# Shaping a minibinder against a RidA family protein

A tryptophan sits at the end of a helix on this target, a RidA family protein from Hyphomicrobiales, among small alanines and glycines and a rim of charged residues. An 89-residue minibinder faced this patch mainly with its second and third helices.

Target: MNIQRINTRNLPHRGDSVTWNGCVHLSGIMPSDETVSIAEQTADVLREIEAQLANAGTSKAALISATVWLADLDRDFEGFNAVWRGWVDRDNLPARACVQAKLHGKGLLEIAAIAATPPV

Starting binder: PPPPPPPGLPPEGREVLELLLELYAKLSNEDYEPTDEEYDELFYLYARFIAELYESGLYNDENKELLEEFEDLFSRYERRRRRRRRRRQ

Predicted complex (target, then binder):
């Protein structure tokens, strides 16, 4: 059994990602600047997802699923979704859930993603 | 050609759109190889444009087709960026 763990932030309670059995599991990613619009926070989170997938040897073309939590679903769904639709690999759409939740901190969204690794 | 600006876009939104379209034109040149920073700048300008539409009340059903054109345009550059990154990795 081969589990690859990446923790570049040296947090004591979670890593950046865990890879096992052909799947990369990202920790939830939150925006770094909580003061900007939902659209700008979404772009920030999506670029960080790409960076974490690249660190784990994969890309958004291999996304399997994304769970999106919005602090205020009614207000922010369309702004989030506009940026998502521009960004997503339209040839390789992941499964997605987008729901409301109380988030830690003041950010407007958090995303957890799972991707496949390439064989070999 | 790039989509026209939404009717009634305020000056701040027009300025963001002009920067976005200028960068799109630069990156459309087949002989030009965009940097990662330029692709990130494009994405951030796209997000700022969406924010400006929301703040101006222009992200709505009346503008749906126009908004889809901007989304499709940006999606094409993301596809091109994705192809470039695979070659480098």
């Amino acid at each position: 059994m081969n589990i690859q763990r990446i923790n570049t932030r040296n947090l004591p309670h979670r890593g950046d990602s865990v890879t096992w059995n052909g799947c990369v599991h990202l920790s939830g990613i939150m925006p770094s600047d909580e003061t900007v619009s939902i659209a700008e926070q979404t772009a920030d989170v999506l670029r960080e997802i790409e960076a974490q997938l690249a660190n784990a040897g994969t890309s958004k073309a291999a996304l399997i699923s994304a769970t999106v939590w919005l602090a205020d679903l009614d207000r922010d769904f369309e702004g989030f979704n506009a940026v998502w639709r521009g960004w997503v690999d339209r040839d390789n759409l992941p499964a997605r859930a987008c729901v409301q939740a109380k988030l830690h901190g003041k950010g407007l969204l958090e995303i957890a993603a799972i991707a496949a690794t390439p064989p070999v | 050609p790039p989509p026209p600006p939404p009717p009634g876009l305020p000056p701040e939104g027009r300025e963001v759109l002009e920067l976005l379209l200028e960068l799109y034109a630069k990156l459309s040149n087949e002989d030009y190889e965009p940097t990662d920073e330029e692709y990130d700048e494009l994405f951030y300008l796209y997000a700022r444009f969406i924010a400006e539409l929301y703040e101006s009340g222009l992200y709505n059903d009346e503008n749906k087709e126009l908004l889809e054109e901007f989304e499709d345009l940006f999606s094409r550059y993301e596809r091109r960026r994705r192809r470039r990154r695979r070659r480098r990795q």

Every structure and outcome here came from computer prediction, and none was measured at the bench. Each round applied swaps to the running best, and only a predicted gain carried them forward. Swaps always name binder residues, and because they came in groups, their individual effects can only be inferred.

## Round 1: F43V+A51M+S75T

Binder F43 lay against target A43, L46, R47, V83 and W87. Binder A51 grazed target S37, A39 and E40, and binder S75 hydrogen-bonded to target R90.

The result was a large predicted loss. Binder V43 reached only target A43, and the pose shifted, although the threonine kept the hydrogen bond. Valine was probably too short to fill the ring's place.

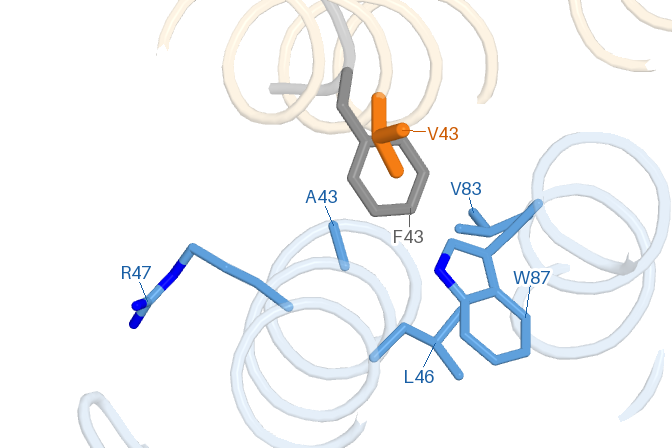
F43V beside target A43, L46, R47, V83 and W87, with the old side chain gray, the new one orange and target residues blue. Only one of the repeated predictions is pictured each time, with dashes for its possible hydrogen bonds; the description keeps to bonds found in a majority of the models.

## Round 2: Y54S+E71R+R81K

Binder Y54 rested on target E78 and G79, while binder E71 and R81 formed salt bridges with target R85 and E50, respectively.

A large predicted loss followed. The binder docked differently, its S54 bonding to target D33 and its R71 finding no partner. Facing target R85 with another arginine may have been repulsive.

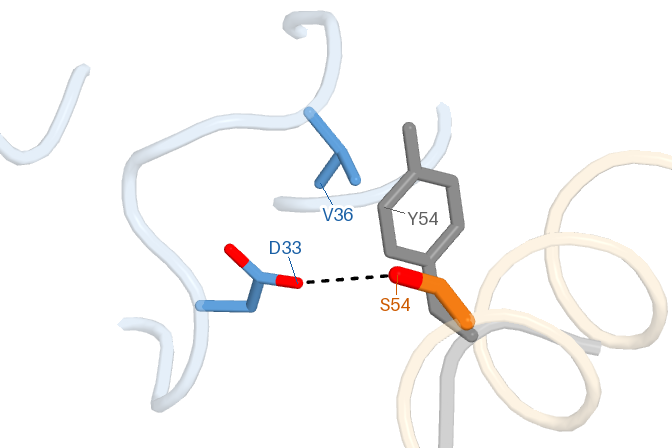
Y54S with target D33 and V36.

## Round 3: F43Q+Y44K+A47F

Binder F43 occupied the hydrophobic patch, Y44 brushed target E40, and binder A47 sat against target A39 and E40.

This was a large predicted loss, with no reliable placement of the binder. Glutamine is a poor match for a greasy surface, and a ring at binder position 47 may have lacked room.

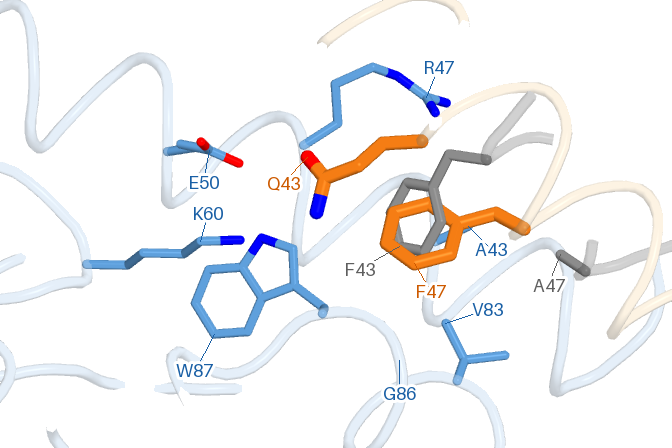
A47F and F43Q near target A43, R47, V83 and W87.

## Round 4: F43W+Y46A+D72L

Alongside the F43 ring, binder Y46 hydrogen-bonded to the backbone of target A82, and binder D72 paired with target R90.

The swaps brought a large predicted loss and left the docking uncertain. Alanine and leucine cannot make those polar links, and tryptophan may have crowded the patch.

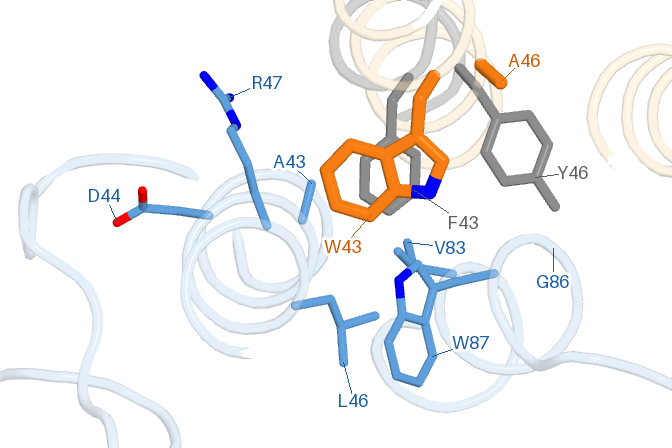
F43W and Y46A near target A43, L46, V83 and W87.

## Round 5: F43Y+D72S

Binder F43 touched nonpolar side chains including target L46 and V83, and binder D72 offset the charge of target R90.

The predicted loss was large, and no trustworthy complex emerged. Burying a hydroxyl without a partner could have been costly, though serine also removed a charge.

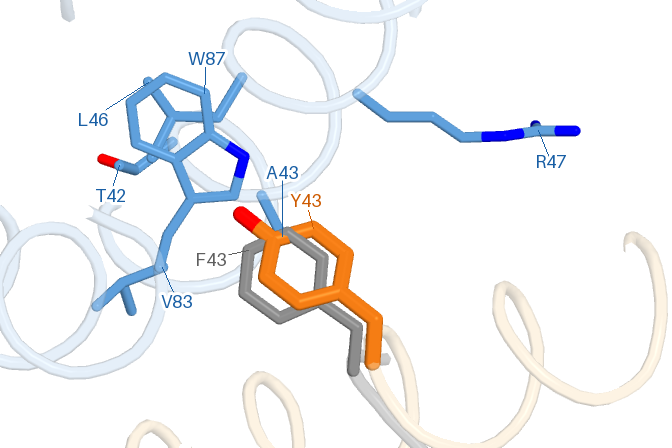
F43Y among target T42, A43, L46, V83 and W87.

## Round 6: A51I+E78D+R79A

Binder E78 bridged target R47 and K60. Binder A51 skimmed the surface around target A39, and binder R79 just reached target D91.

Together these gave a large predicted loss. With no dependable pose, the cause stayed open: isoleucine may have been too bulky, or aspartate too short.

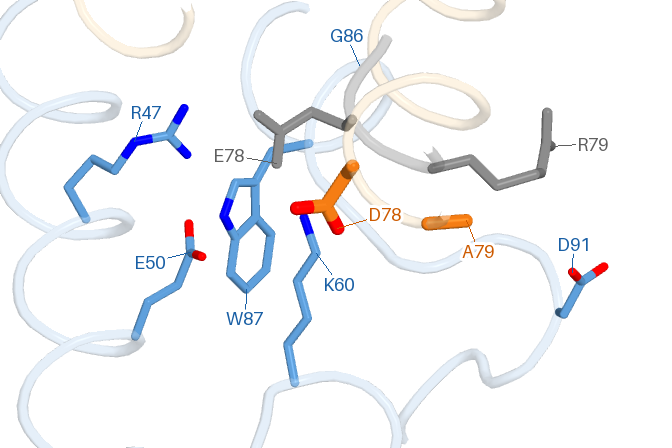
E78D and R79A superposed near target R47, K60 and D91.

## Round 7: A51D+F74W+R81F

Binder A51 lay near target E40, binder F74 covered target G86, and binder R81 paired with target E50.

A large predicted loss resulted, with the binder's position unresolved. An aspartate beside target E40 could have been repelled, and the larger aromatics may have fitted poorly.

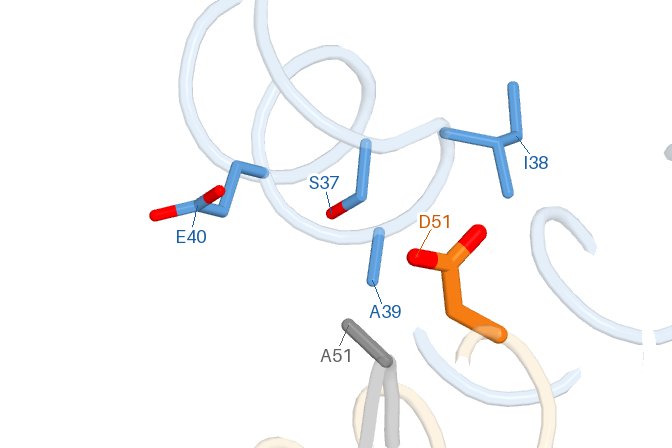
A51D beside target S37, I38, A39 and E40.

## Round 8: D40S+F43W+R82G

Binder D40 and R82 formed salt bridges with target R47 and D89, respectively, while binder F43 held the patch between them.

This round was a clear predicted loss. Both bridges disappeared, and binder W43 lay on target G86 and W87, away from A43, L46 and V83. The larger ring apparently could not sit where phenylalanine had.

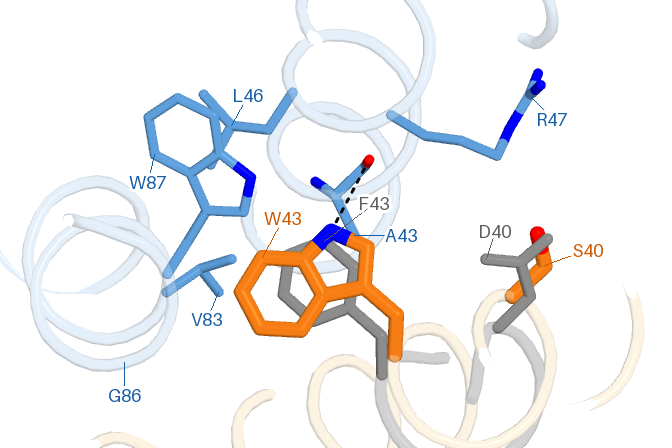
F43W and D40S near target R47, V83, G86 and W87.

## Round 9: D40W+S75Q+R85Q

Binder D40 paired with target R47, binder S75 bonded to target R90, and binder R85 had no lasting contact.

The outcome was a clear predicted gain, making this the running best. Binder W40 spread over target L46, R47, E50 and W87, and binder Q75 hydrogen-bonded to the backbone of target V88 and R90. Binder Q85 stayed free. Broader burial and longer polar reach plausibly outweighed the lost salt bridges to target R47.

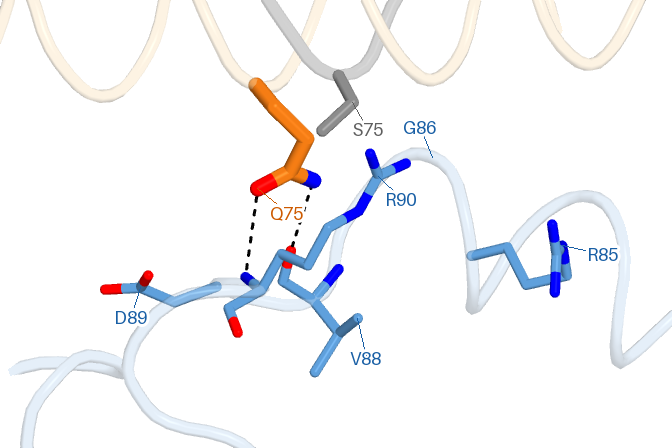
S75Q beside the target stretch from R85 to R90.

## Round 10: Y44F+Y54E

Binder Y44 now leaned on target A43, D44 and R47. Binder Y54 touched target E78 and bonded to the backbone of target G79.

The pair earned a clear predicted gain and was kept. Binder F44 retained the same neighbors, suggesting that the hydroxyl was dispensable, and binder E54 preserved the backbone bond. These contacts did not explain the improvement.

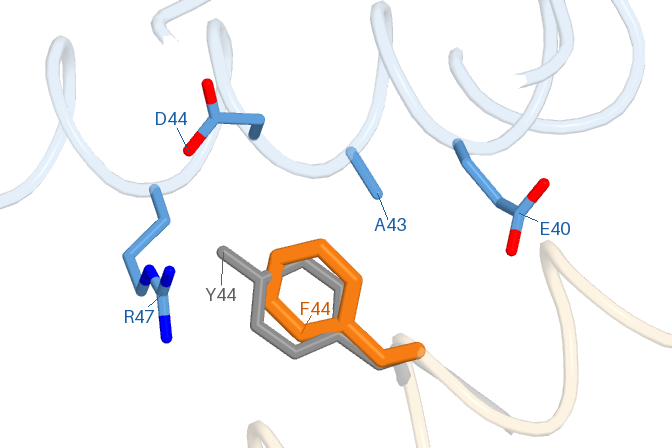
Y44F with target E40, A43, D44 and R47.

## Round 11: W40K+A47K

Binder W40 covered target R47, E50 and W87, while binder A47 nestled against target A39 and E40.

The lysines produced a large predicted loss and no credible docking. One probably put positive charge beside target R47, and the other may have overfilled a tight space.

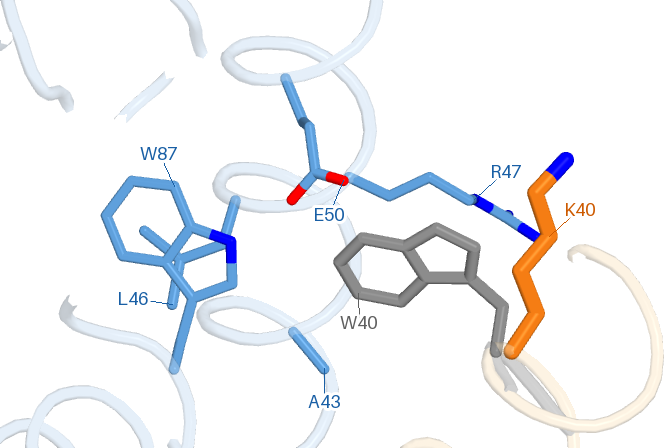
W40K superposed near target L46, R47, E50 and W87.

## Round 12: E71N+F74M

Binder E71 formed a salt bridge with target R85, and binder F74 lay over target G86.

Here the prediction was a clear loss. Binder M74 still covered the glycine, but N71 made only glancing contacts. Looser packing may have mattered, even though binder E68 took over the salt bridge.

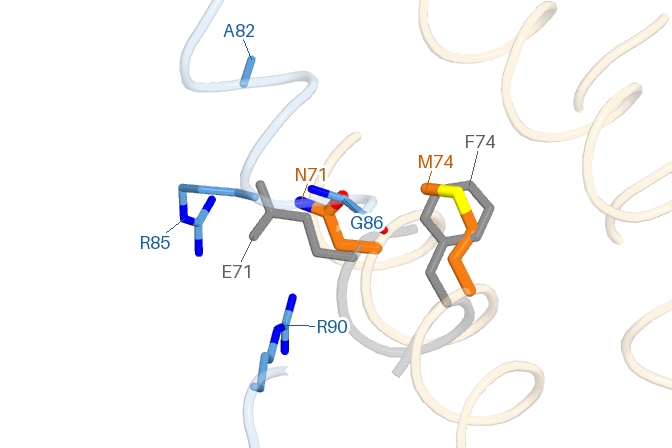
E71N and F74M near target A82, R85, G86 and R90.

## Round 13: E71V+E78N+R81Q

Binder E71 paired with target R85. Binder E78 bridged target K60 but sat near the like-charged target D89, while binder R81 bridged target E50 but sat near target K60.

A clear predicted gain made this the running best. Binder N78 hydrogen-bonded to target K60 and the backbone of W87 and V88. Binder V71 touched lightly, Q81 made no stable contact, and E68 paired with target R85. Trading charge conflicts for hydrogen bonds likely helped.

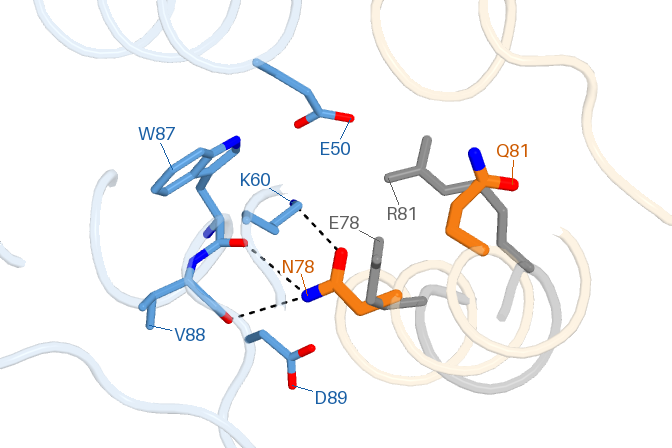
E78N and R81Q near target E50, K60, W87, V88 and D89.

## Round 14: F43S+A51I+E54K

Binder F43 contacted target A43, V83, G86 and W87. Binder A51 lightly met target A39, and binder E54 bonded to the backbone of target G79.

The variant suffered a large predicted loss and could not be placed with confidence. Serine probably left the hydrophobic patch unfilled, though the other swaps may have contributed.

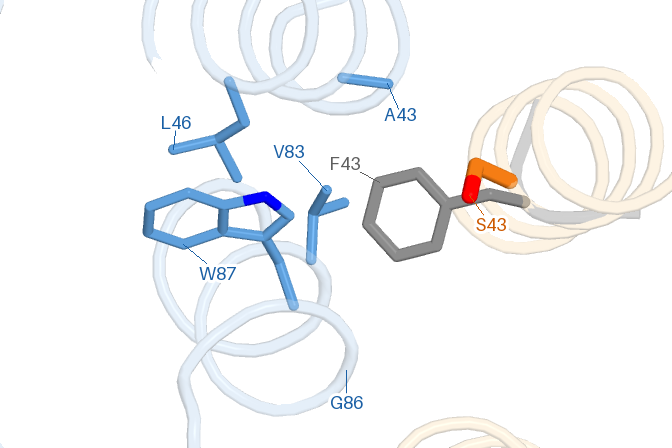
F43S superposed near target A43, L46, V83, G86 and W87.

## Round 15: P5V+I50V+A51G

Binder P5 had no regular partner, I50 rested on target A39, A82 and V83, and binder A51 sat at the interface's edge.

The prediction was essentially unchanged, so the running best stayed. Binder V50 let go of target V83, but binder Y46 picked it up, perhaps compensating. Glycine seemed tolerable at binder position 51.

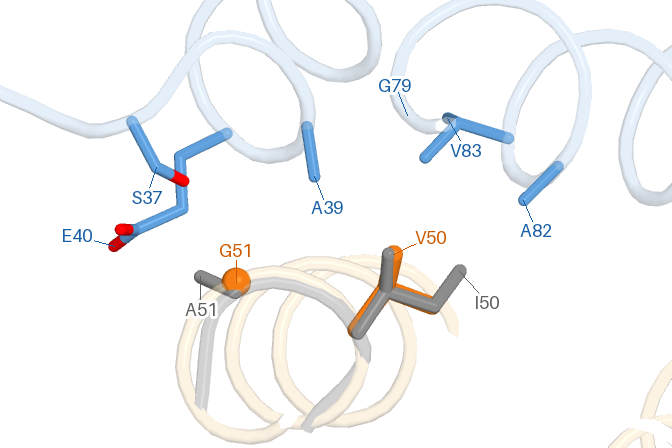
I50V and A51G near target S37, A39, A82 and V83.

## Round 16: E54D+Y59F+D72S

Binder E54 bonded to the backbone of target G79, binder Y59 lay on target E78 and A82, and binder D72 paired with target R90.

The predicted outcome was a draw, and the swaps were dropped. The backbone bond and salt bridge vanished, while binder F59 added contact with target G79. Neither polar link appeared essential.

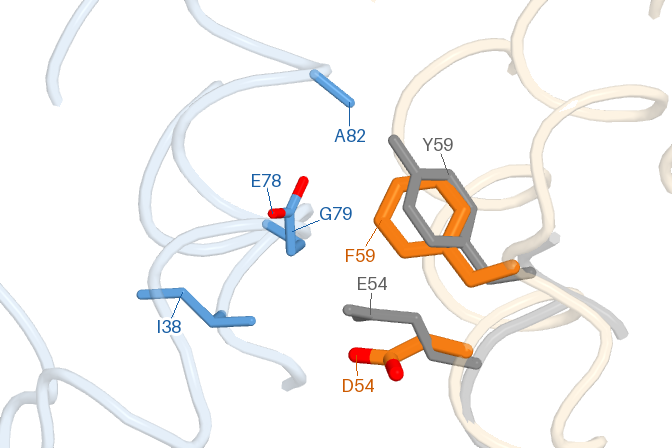
Y59F and E54D near target I38, E78, G79 and A82.

## Round 17: R48A+E68D+D72S

Binder R48, E68 and D72 formed salt bridges with target E40, R85 and R90, respectively.

Neither a gain nor a loss was predicted, leaving the running best in place. Only the bridge to target R85 survived, through binder D68, so the others probably contributed little. The repeated tolerance of D72S also pointed toward F43Y as the trouble in round 5, albeit in a different background.

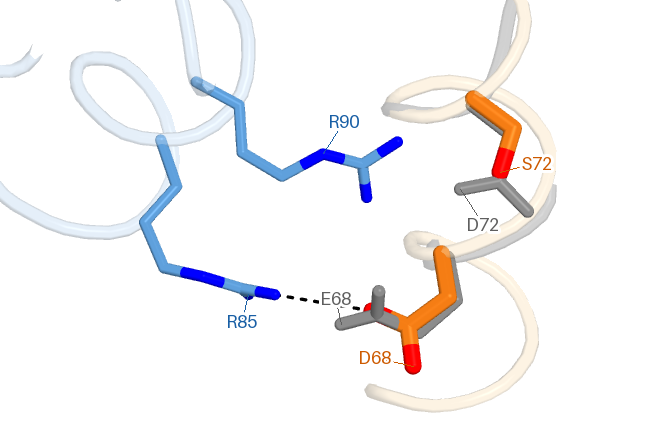
E68D and D72S with target R85 and R90.

## Round 18: Y59M+F74L+R88A

Binder Y59 touched target E78 and A82, binder F74 covered target G86, and binder R88 had no consistent partner.

These swaps delivered a clear predicted gain and were kept. Binder M59 retained target E78, and binder L74 retained target G86. Binder A47, K64 and V71 gained contacts with target V83, E78 and R85, respectively. Smaller side chains may have let the helices settle closer.

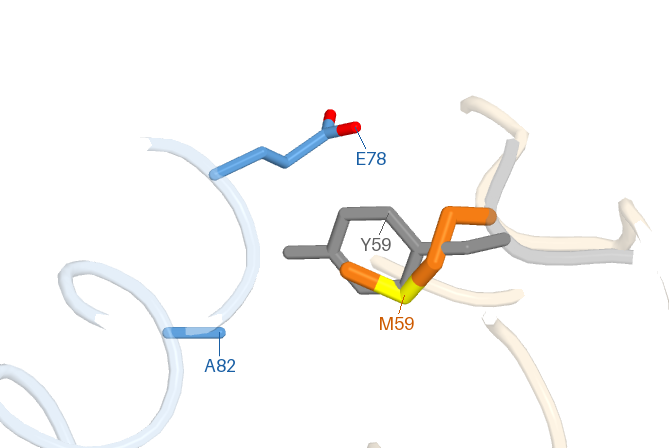
Y59M beside target E78 and A82.

## The final design

The best design overall combined the swaps from rounds 9, 10, 13 and 18. It was a large predicted gain over the start, with a confidently modelled interface.

Final binder: PPPPPPPGLPPEGREVLELLLELYAKLSNEDYEPTDEEYWELFFLYARFIAELEESGLMNDENKELLEEFVDLLQRYNRRQRRRQRRAQ

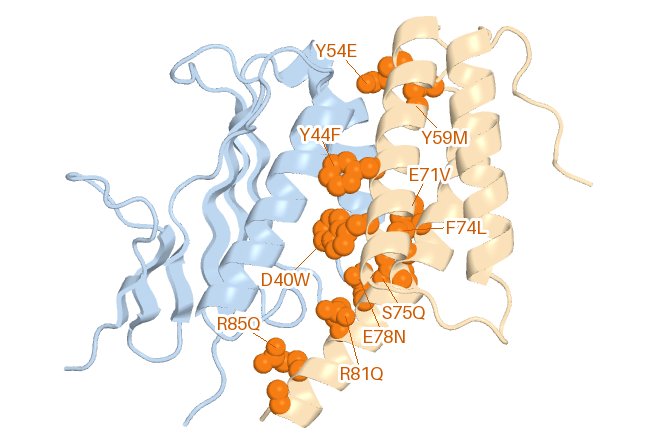
The whole final complex, with the target pale blue, the binder pale orange and side chains that differ from the start as orange spheres.

## What this target wants

The predictions favor a hydrophobic center: binder F43 against target A43, V83, G86 and W87, flanked by binder W40 and F44 over target R47. Every variant that replaced F43 lost, although none changed it alone. Binder Y46 and a branched nonpolar residue at 50 cover target A82, and leucine at binder position 74 suits target G86.

Along the target loop, the predictions favor neutral amides at binder positions 75 and 78, which bond to the backbone from W87 to R90. Salt bridges from binder positions 48 and 72 appear optional.

The changes to avoid, judging from grouped swaps, are bulky or charged side chains at binder positions 47 and 51, and positive charges at binder positions 40 and 71, facing target R47 and R85.